# Side-chain preferences at a nanobody interface with archaeal VapC

The target is an archaeal VapC ribonuclease: MRVFLDSNVLLKYLAGMEEARSVVERVERGEWTGYINDVVVSEVVYGYLRLALAAPRHRIRSLVASRREEVGRLLMHDVYPLLSRLQLLPTCVGPEPVIRLAMKYGLLPNDAIIAATCRRHGIGVIATFDDDFRRVPWLKVVP

The starting binder is a nanobody: EVQLVESGGGVVQPGGSLRLSCVASRIKVSYYFVAWYRQTPGNQRDWLATIFVGGGTYYADSVKGRFTVSRDNAKNTVYLQMNSLRPEDTALYYCRDPRTWYWGQGTLVTVSS

Folding the sequences together gives this model.
Amino acid sequence: MRVFLDSNVLLKYLAGMEEARSVVERVERGEWTGYINDVVVSEVVYGYLRLALAAPRHRIRSLVASRREEVGRLLMHDVYPLLSRLQLLPTCVGPEPVIRLAMKYGLLPNDAIIAATCRRHGIGVIATFDDDFRRVPWLKVVP
Amino acid sequence: EVQLVESGGGVVQPGGSLRLSCVASRIKVSYYFVAWYRQTPGNQRDWLATIFVGGGTYYADSVKGRFTVSRDNAKNTVYLQMNSLRPEDTALYYCRDPRTWYWGQGTLVTVSS
């Protein structure tokens, strides 16, 4: 089954949430083919750094610069192995589809880009814990 | 291999507070993850919160704002501070490194009116 993986699934997987780990394990077993785009890559990397560095949001930019070797080791050790197991879809969806989906379904920009990516690549299933995607009738939300 | 032992459970009234402890042995300093879970009778274990290596925390929506995870490296202990407790928080509570297979015996929290 072809499934797009939202960033909150991947972050909760890293945190140890059992339901999120079950989703990723289905991909590892080959039961599902797991897809992401560059929005998910960005959100997982940033979200993990906020968690791992224990820093307020306004401090992350300076910490990335001043502690770049530690940041690089954290990302390559904890995040890259997970992301490398997933299929990266081109995000080139353009501004009009993003705005139309955001308006039509009440989605924030990143979620609208994710929905537009799913539609462009014929992905009808999204793994997410965000209820906002339930407003998109042509996406099945799992778990 | 990390061995984690939960303690601090008890009986509290709704609206009350309780602090759980997760005491560790043989923990490697560089890669500590400690996650808290709870289990009600007849249900699967629910993830609640995790404290990561650098001290950052991540919470399930159901406990965000009420529960706080902290670490005391000198005592080799992770705490779960539970505030504004509700009857639905009644459960057996566990701490675990999510990278391992082992579950402790847990510590029972009862919130009764």
């Amino acid at each position: 089954m072809r499934v797009f993986l939202d960033s909150n699934v991947l972050l909760k997987y890293l945190a140890g949430m059992e339901e999120a780990r079950s989703v990723v394990e289905r991909v590892e077993r080959g039961e599902w083919t797991g897809y992401i785009n560059d929005v998910v890559v960005s959100e997982v990397v940033y979200g993990y750094l906020r968690l791992a560095l224990a820093a307020p949001r306004h401090r992350i930019r300076s910490l990335v610069a001043s502690r770049r070797e530690e940041v690089g080791r954290l990302l390559m050790h904890d995040v890259y192995p997970l992301l490398s197991r997933l299929q990266l879809l081109p995000t080139c969806v353009g501004p009009e589809p993003v705005i139309r989906l955001a308006m039509k379904y009440g989605l924030l920009p990143n979620d609208a880009i994710i929905a537009a990516t799913c539609r462009r690549h014929g992905i009808g299933v999204i793994a997410t814990f965000d209820d906002d995607f339930r407003r998109v009738p042509w996406l099945k939300v799992v778990p | 291999e990390v061995q984690l032992v939960e303690s601090g459970g008890g009986v509290v009234q709704p609206g009350g507070s309780l602090r759980l402890s997760c005491v560790a042995s043989r923990i490697k300093v560089s890669y500590y993850f400690v996650a808290w879970y709870r289990q009600t009778p007849g249900n699967q274990r629910d993830w609640l919160a995790t404290i990561f290596v650098g001290g950052g925390t991540y919470y399930a929506d159901s406990v965000k704002g009420r529960f706080t995870v902290s670490r005391d490296n000198a005592k080799n202990t992770v705490y779960l501070q539970m505030n504004s407790l509700r009857p639905e928080d009644t459960a057996l509570y566990y701490c675990r490194d999510p990278r391992t297979w082992y579950w402790g015996q847990g510590t029972l929290v009862t919130v009764s009116s």

The site is largely helical. The target's Ala15, Gly16 and Met17 meet the nanobody framework and neighbouring loops, its Leu51 and Ala52 face CDR2, and its Glu18 forms a salt bridge with Arg96 of CDR3. Residues are numbered sequentially along each chain, not by an antibody scheme. All structures and outcomes here are computed predictions, untested by experiment. Each variant adds binder substitutions to the running best and is compared with it.

## The CDR2 strand and CDR3

The first variant is Tyr58→Leu, in CDR2, where the tyrosine lies against the target's Lys12 and Ala15. Predicted binding is higher, and this variant becomes the running best. Leucine contacts the target's Leu51 instead, and a backbone hydrogen bond to the target's Ala52 shifts from Gly54 to Gly56. A compact aliphatic side chain probably suits this nonpolar patch better than a long phenol.

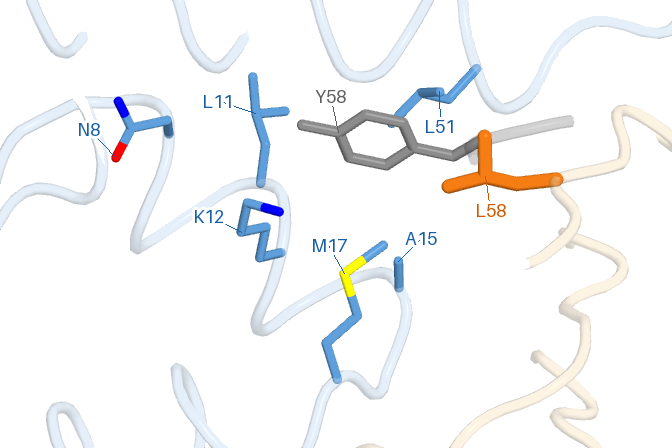
Tyr58→Leu near the target's Lys12, Ala15 and Leu51, with the old side chain gray, the new one orange and target residues blue. In every panel, a dashed line is a polar contact in that particular model; the text follows the consensus of the predictions, so the two can differ.

Leu58→Phe/Thr100→Lys alters that leucine, which touches the target's Leu51, and a CDR3 threonine whose backbone hydrogen-bonds to the target's Arg21. The prediction is a large reduction in binding. No reliable binding geometry emerges. The ring may fit poorly, or the lysine may be repelled by Arg21, but the two effects cannot be separated.

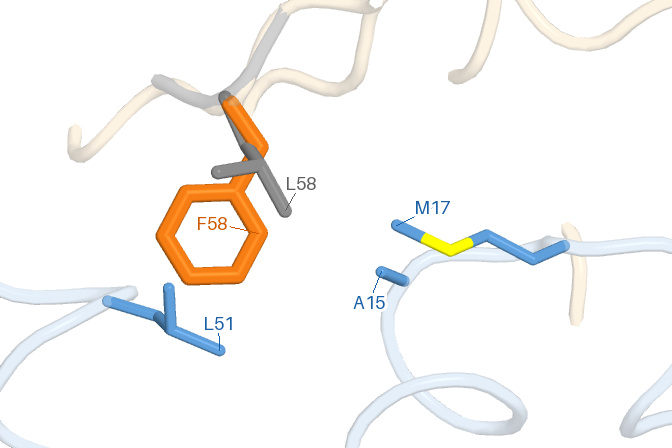
Leu58→Phe, laid onto the earlier design's pose, with the target's Ala15, Met17 and Leu51.

Thr50→Val/Gly55→Met lies wholly in CDR2. Thr50 rests against the target's Ala15 and hydrogen-bonds to its backbone, while Gly55 only grazes the target's Ala52. Modelling suggests essentially unchanged binding, and neither substitution is kept. Valine preserves the nonpolar contact without the hydrogen bond, and methionine adds no real contact. The threonine hydroxyl thus appears dispensable, at least in this pairing.

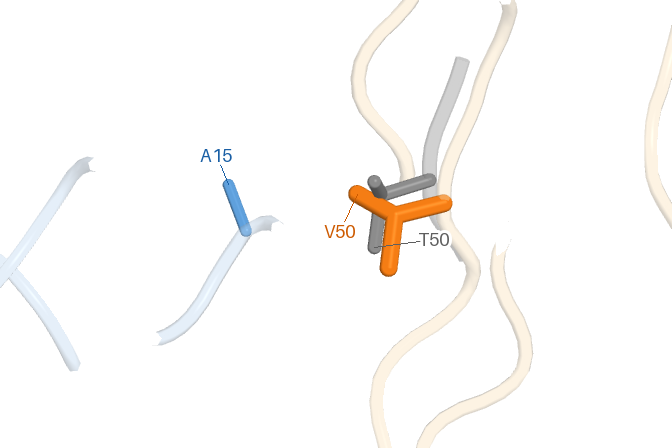
Thr50→Val beside the target's Ala15.

Arg99→Ile replaces a CDR3 residue that forms a salt bridge with the target's Asp78. It is predicted to weaken the interaction, and the placement of the binder becomes uncertain. Isoleucine has neither the charge nor the reach to pair with the aspartate, so the lost salt bridge is the likely cause.

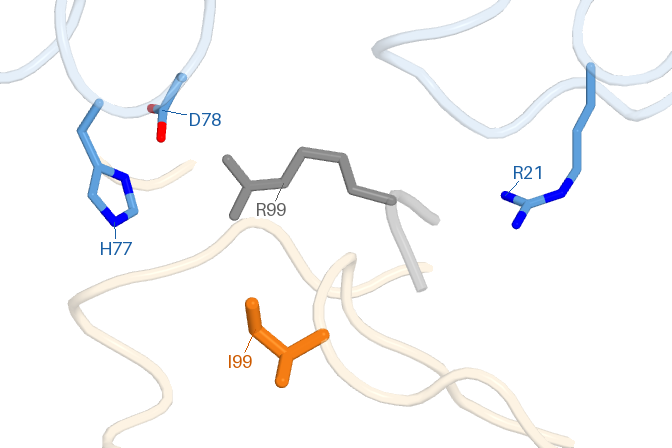
Arg99→Ile, laid onto the earlier design's pose, with the target's Arg21, His77 and Asp78.

Leu58→Lys puts a charge where leucine meets the target's Leu51. With it, the binder is expected to grip the target less well. The lysine lies against the target's Met17 instead and forms no salt bridge, apparently giving up a hydrophobic contact for little return.

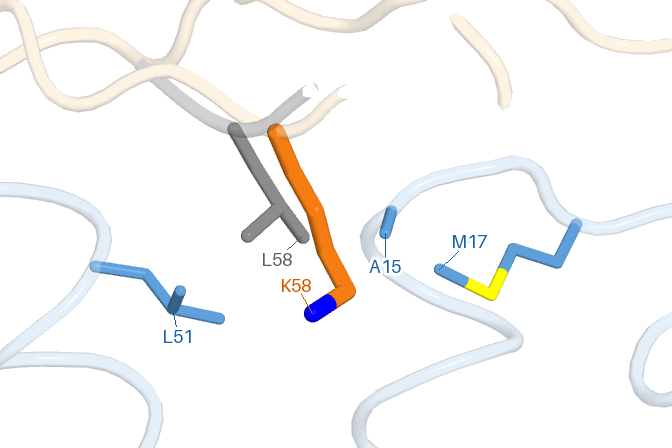
Leu58→Lys with the target's Ala15, Met17 and Leu51.

Gly54→Ile/Arg96→Lys spans two loops. Gly54 is only marginally in contact with the target's Ala52 and Leu74, whereas Arg96 pairs with the target's Glu18 and lies against its Arg21 despite their like charge. Predicted binding is lower, and the complex has no dependable arrangement. Lysine keeps the charge but lacks the flat guanidinium group, which may matter here, although the branched isoleucine could equally be responsible.

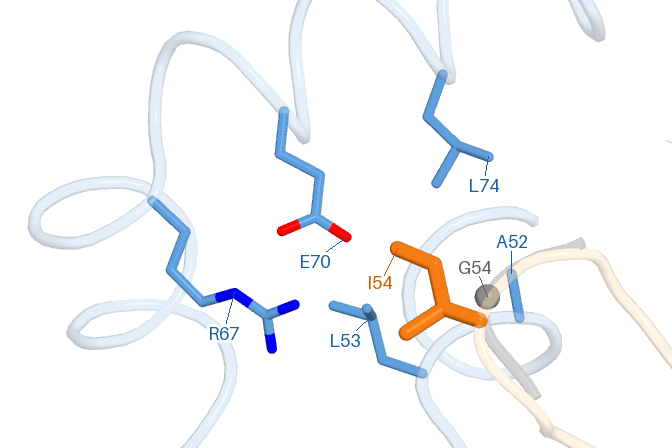
Gly54→Ile with the target's Ala52, Leu53, Glu70 and Leu74.

## CDR1 and the CDR2 turn

Phe33→Pro/Pro98→Leu changes a CDR1 ring that contacts the target's Leu14, Tyr48 and Asp78, and a CDR3 proline that covers its Ala15 and Gly16 and makes a backbone hydrogen bond to its Arg21. The prediction is greatly enhanced binding, and both substitutions enter the running best. Pro33 only brushes Tyr48 and Asp78. Leu98 still covers Ala15 and Gly16, but the backbone bonds from positions 98 and 100 to Arg21 disappear. These contacts do not explain the gain. A change in loop shape might, though neither substitution can be credited alone.

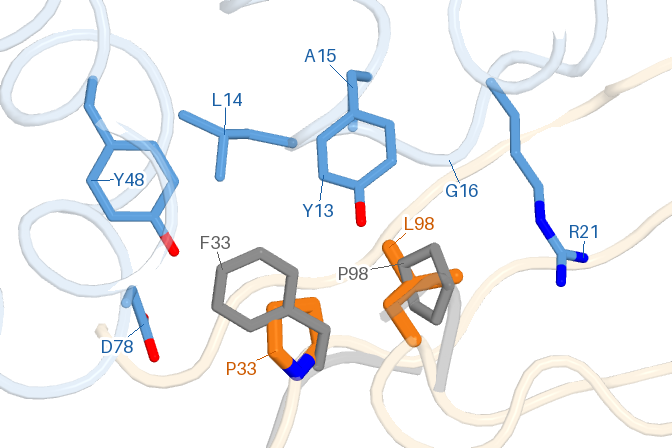
Phe33→Pro/Pro98→Leu with the target's Leu14, Ala15, Gly16, Arg21, Tyr48 and Asp78.

Gly54→Phe adds a ring to a residue whose backbone now hydrogen-bonds to the target's Ala52. The calculation suggests about the same binding, so the glycine stays. Phenylalanine reaches the target's Leu53, Glu70 and Leu74, but the backbone bond is lost. There appears to be room for bulk here, with the new packing perhaps just offsetting that loss.

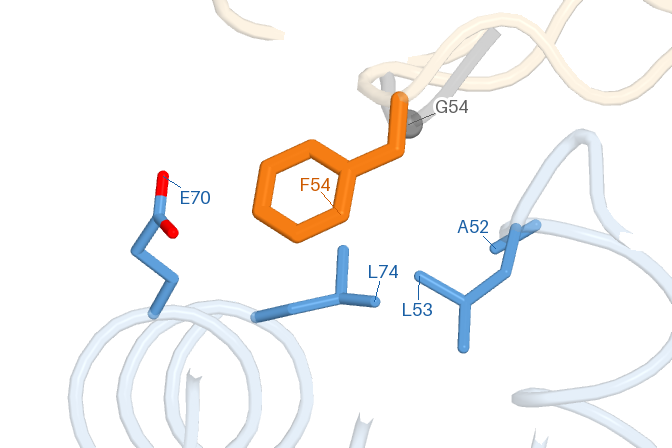
Gly54→Phe with the target's Ala52, Leu53, Glu70 and Leu74.

In Tyr31→Phe/Phe52→Leu, the original CDR1 tyrosine scarcely reaches the target's His77, while the CDR2 phenylalanine nestles among its Ala15, Tyr48, Leu51 and Ala52. The pair is predicted to weaken the interaction severely, leaving no well-defined complex. Position 52 is the stronger suspect, since leucine would fill less of that hydrophobic site, but it is not tested alone.

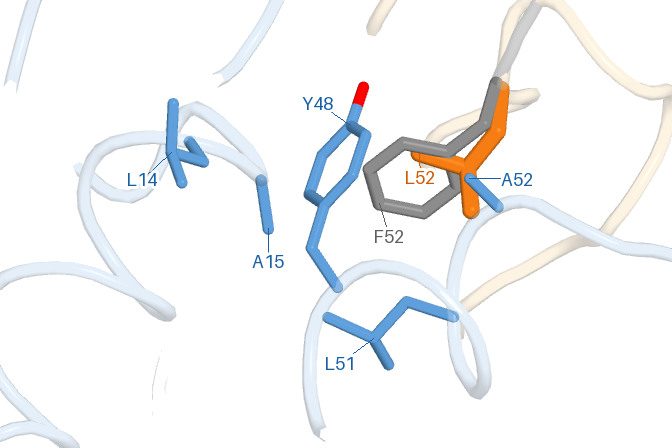
Phe52→Leu, laid onto the earlier design's pose, with the target's Ala15, Tyr48, Leu51 and Ala52.

Phe52→Tyr/Gly55→Pro/Gly56→Ser alters the same ring and the two glycines whose backbones hydrogen-bond to the target's Ala52. This binder is expected to grip the target far less well, and it cannot be placed with confidence. The added hydroxyl may be unwelcome among nonpolar neighbours. Proline also lacks an amide hydrogen, and either glycine replacement could restrict the turn.

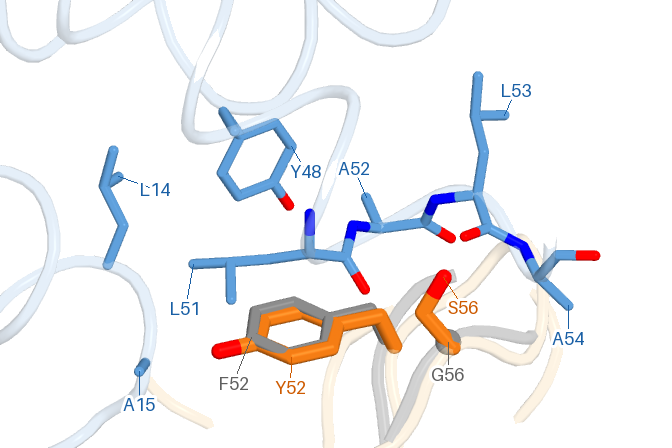
Phe52→Tyr and Gly56→Ser, laid onto the earlier design's pose, with the target's Ala15, Tyr48, Leu51 and Ala52.

Val34→Ile enlarges a CDR1 residue with no consistent target contact. Predicted binding is steady, and the running best is unchanged. Isoleucine also stays clear of the target, which probably explains the indifference.

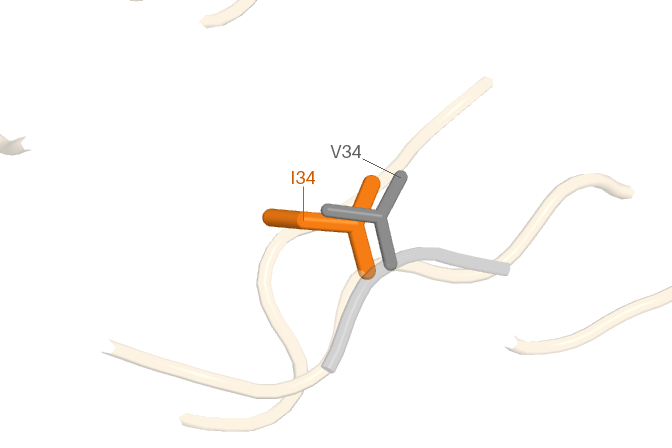
Val34→Ile, with no target residue close enough to be drawn.

## The loops facing Ala15, Ala52 and Leu74 of the target

Gly56→Ser/Leu98→Met modifies a glycine bonded to the target's Ala52 backbone and the leucine over its Ala15 and Gly16. The prediction is sharply reduced binding, with no trustworthy docking arrangement. Both variants containing Ser56 fare very poorly, which suggests that the turn needs glycine's conformational freedom. Each carries other changes, however, and the flexible methionine may contribute here.

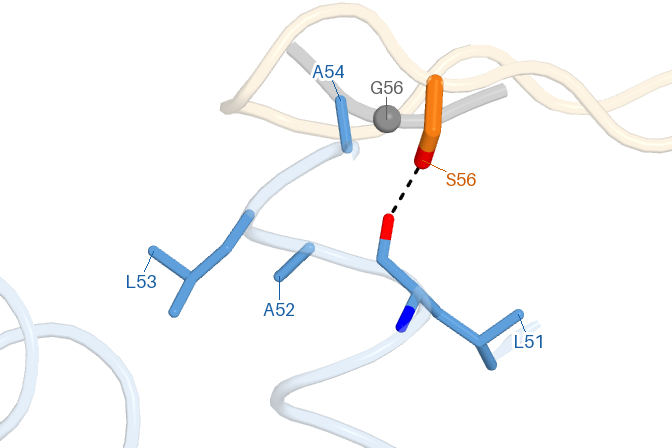
Gly56→Ser with the target's Leu51, Ala52, Leu53 and Ala54.

Tyr32→His/Val34→Ile/Gly54→Leu combines changes in CDR1 and CDR2. Tyr32 lies against the target's His77, Val34 has no stable target contact, and Gly54 bonds to the target's Ala52 backbone. Modelling suggests better binding, and all three are carried forward. His32 and Ile34 make no lasting contact, while Leu54 settles against the target's Leu53 and Leu74. The binder's Arg99 now touches His77, and its Trp101 gains a hydrogen bond to the target's Tyr13. Because Ile34 alone is neutral, the benefit probably comes from the leucine's packing, from Tyr32 making way for Arg99, or from both.

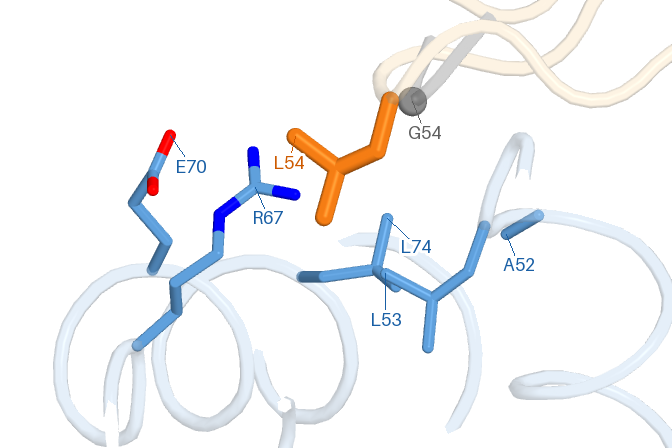
Gly54→Leu with the target's Ala52, Leu53, Glu70 and Leu74.

Val53→Ile/Leu54→Ile/Leu98→Trp changes hydrophobic residues on both sides of the interface. The binder's Val53 touches the target's Leu74, Leu54 touches its Leu53 and Leu74, and Leu98 covers its Ala15 and Gly16. The combination is predicted to weaken the interaction greatly.

The isoleucines keep their partners, and Ile54 also reaches the target's Glu70. Trp98 leaves Ala15, spreads over the target's Tyr13, Leu14 and Gly16, and hydrogen-bonds to the Leu14 backbone. Backbone bonds to the target's Arg21 return, and Trp101 reaches its Glu25. However, the framework's Tyr37 no longer packs against Gly16, Trp47 loses its hydrogen bond to Ala15, and Gly55 loses its bond to Ala52. The bulky indole may lever the binder out of position, though the isoleucines could share the responsibility.

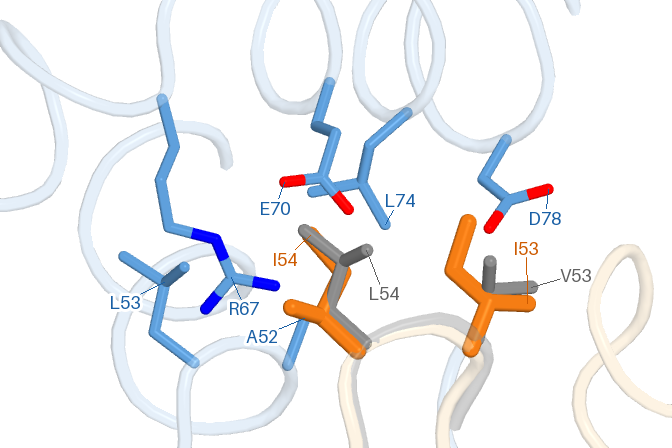
Val53→Ile and Leu54→Ile with the target's Leu53, Glu70 and Leu74.

Leu54→Ser/Leu58→Met replaces the CDR2 leucines, the first lying against the target's Leu53 and Leu74 and the second against its Leu51. With these, the binder is expected to grip less well. Serine still touches Leu53 and hydrogen-bonds to the target's Glu70, but both it and the binder's Val53 lose Leu74. Methionine keeps Leu51 and adds the target's Met17. An exposed hydrogen bond is plausibly poor compensation for hydrophobic packing, although the methionine's effect is not isolated.

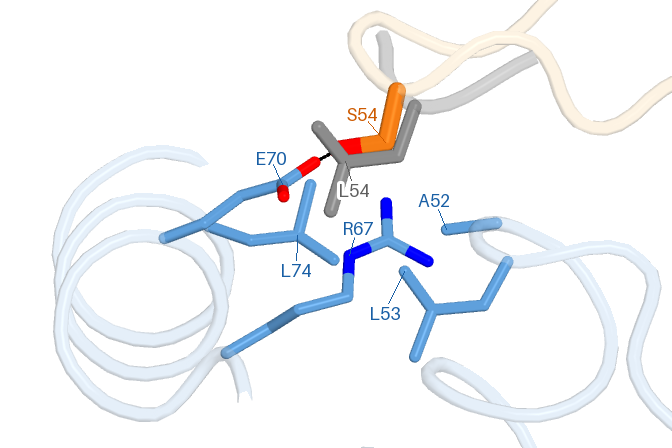
Leu54→Ser with the target's Leu53, Glu70 and Leu74.

## The interface as a whole

The best design carries Tyr32→His/Phe33→Pro/Val34→Ile/Gly54→Leu/Tyr58→Leu/Pro98→Leu. Its complex is modelled with confidence, and its predicted binding is far better than that of the starting nanobody.

Its sequence is: EVQLVESGGGVVQPGGSLRLSCVASRIKVSYHPIAWYRQTPGNQRDWLATIFVLGGTLYADSVKGRFTVSRDNAKNTVYLQMNSLRPEDTALYYCRDLRTWYWGQGTLVTVSS

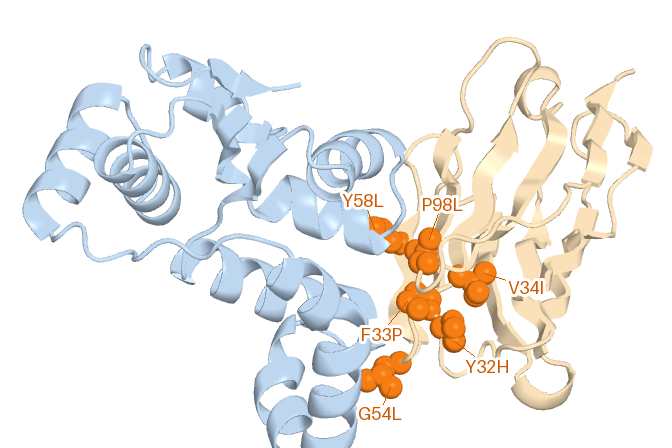
The whole final complex, with the target pale blue, the binder pale orange and side chains that differ from the start as orange spheres.

The predictions favor a hydrophobic CDR2, with Phe52 among the target's Ala15, Tyr48, Leu51 and Ala52, Val53 and Leu54 against its Leu74, and Leu58 against its Leu51. Glycines at 55 and 56 bond to the target's Ala52 backbone. The binder's Tyr37, Trp47, Thr50 and Leu98 surround the target's Ala15 and Gly16, with Leu98 favored in combination with Pro33. Arg96 and Arg99 supply positive charge for the target's Glu18 and Asp78, and Trp101 hydrogen-bonds to its Tyr13.

The clearest things to avoid, on the evidence of single substitutions, are isoleucine in place of Arg99 and lysine or tyrosine in place of Leu58. Combined substitutions argue more tentatively against replacing Phe52, Gly56 or Arg96, against serine at 54, and against methionine or tryptophan at 98. Additional contacts alone do not ensure better predicted binding, particularly when existing ones around the target's Ala15, Gly16 and Ala52 are lost.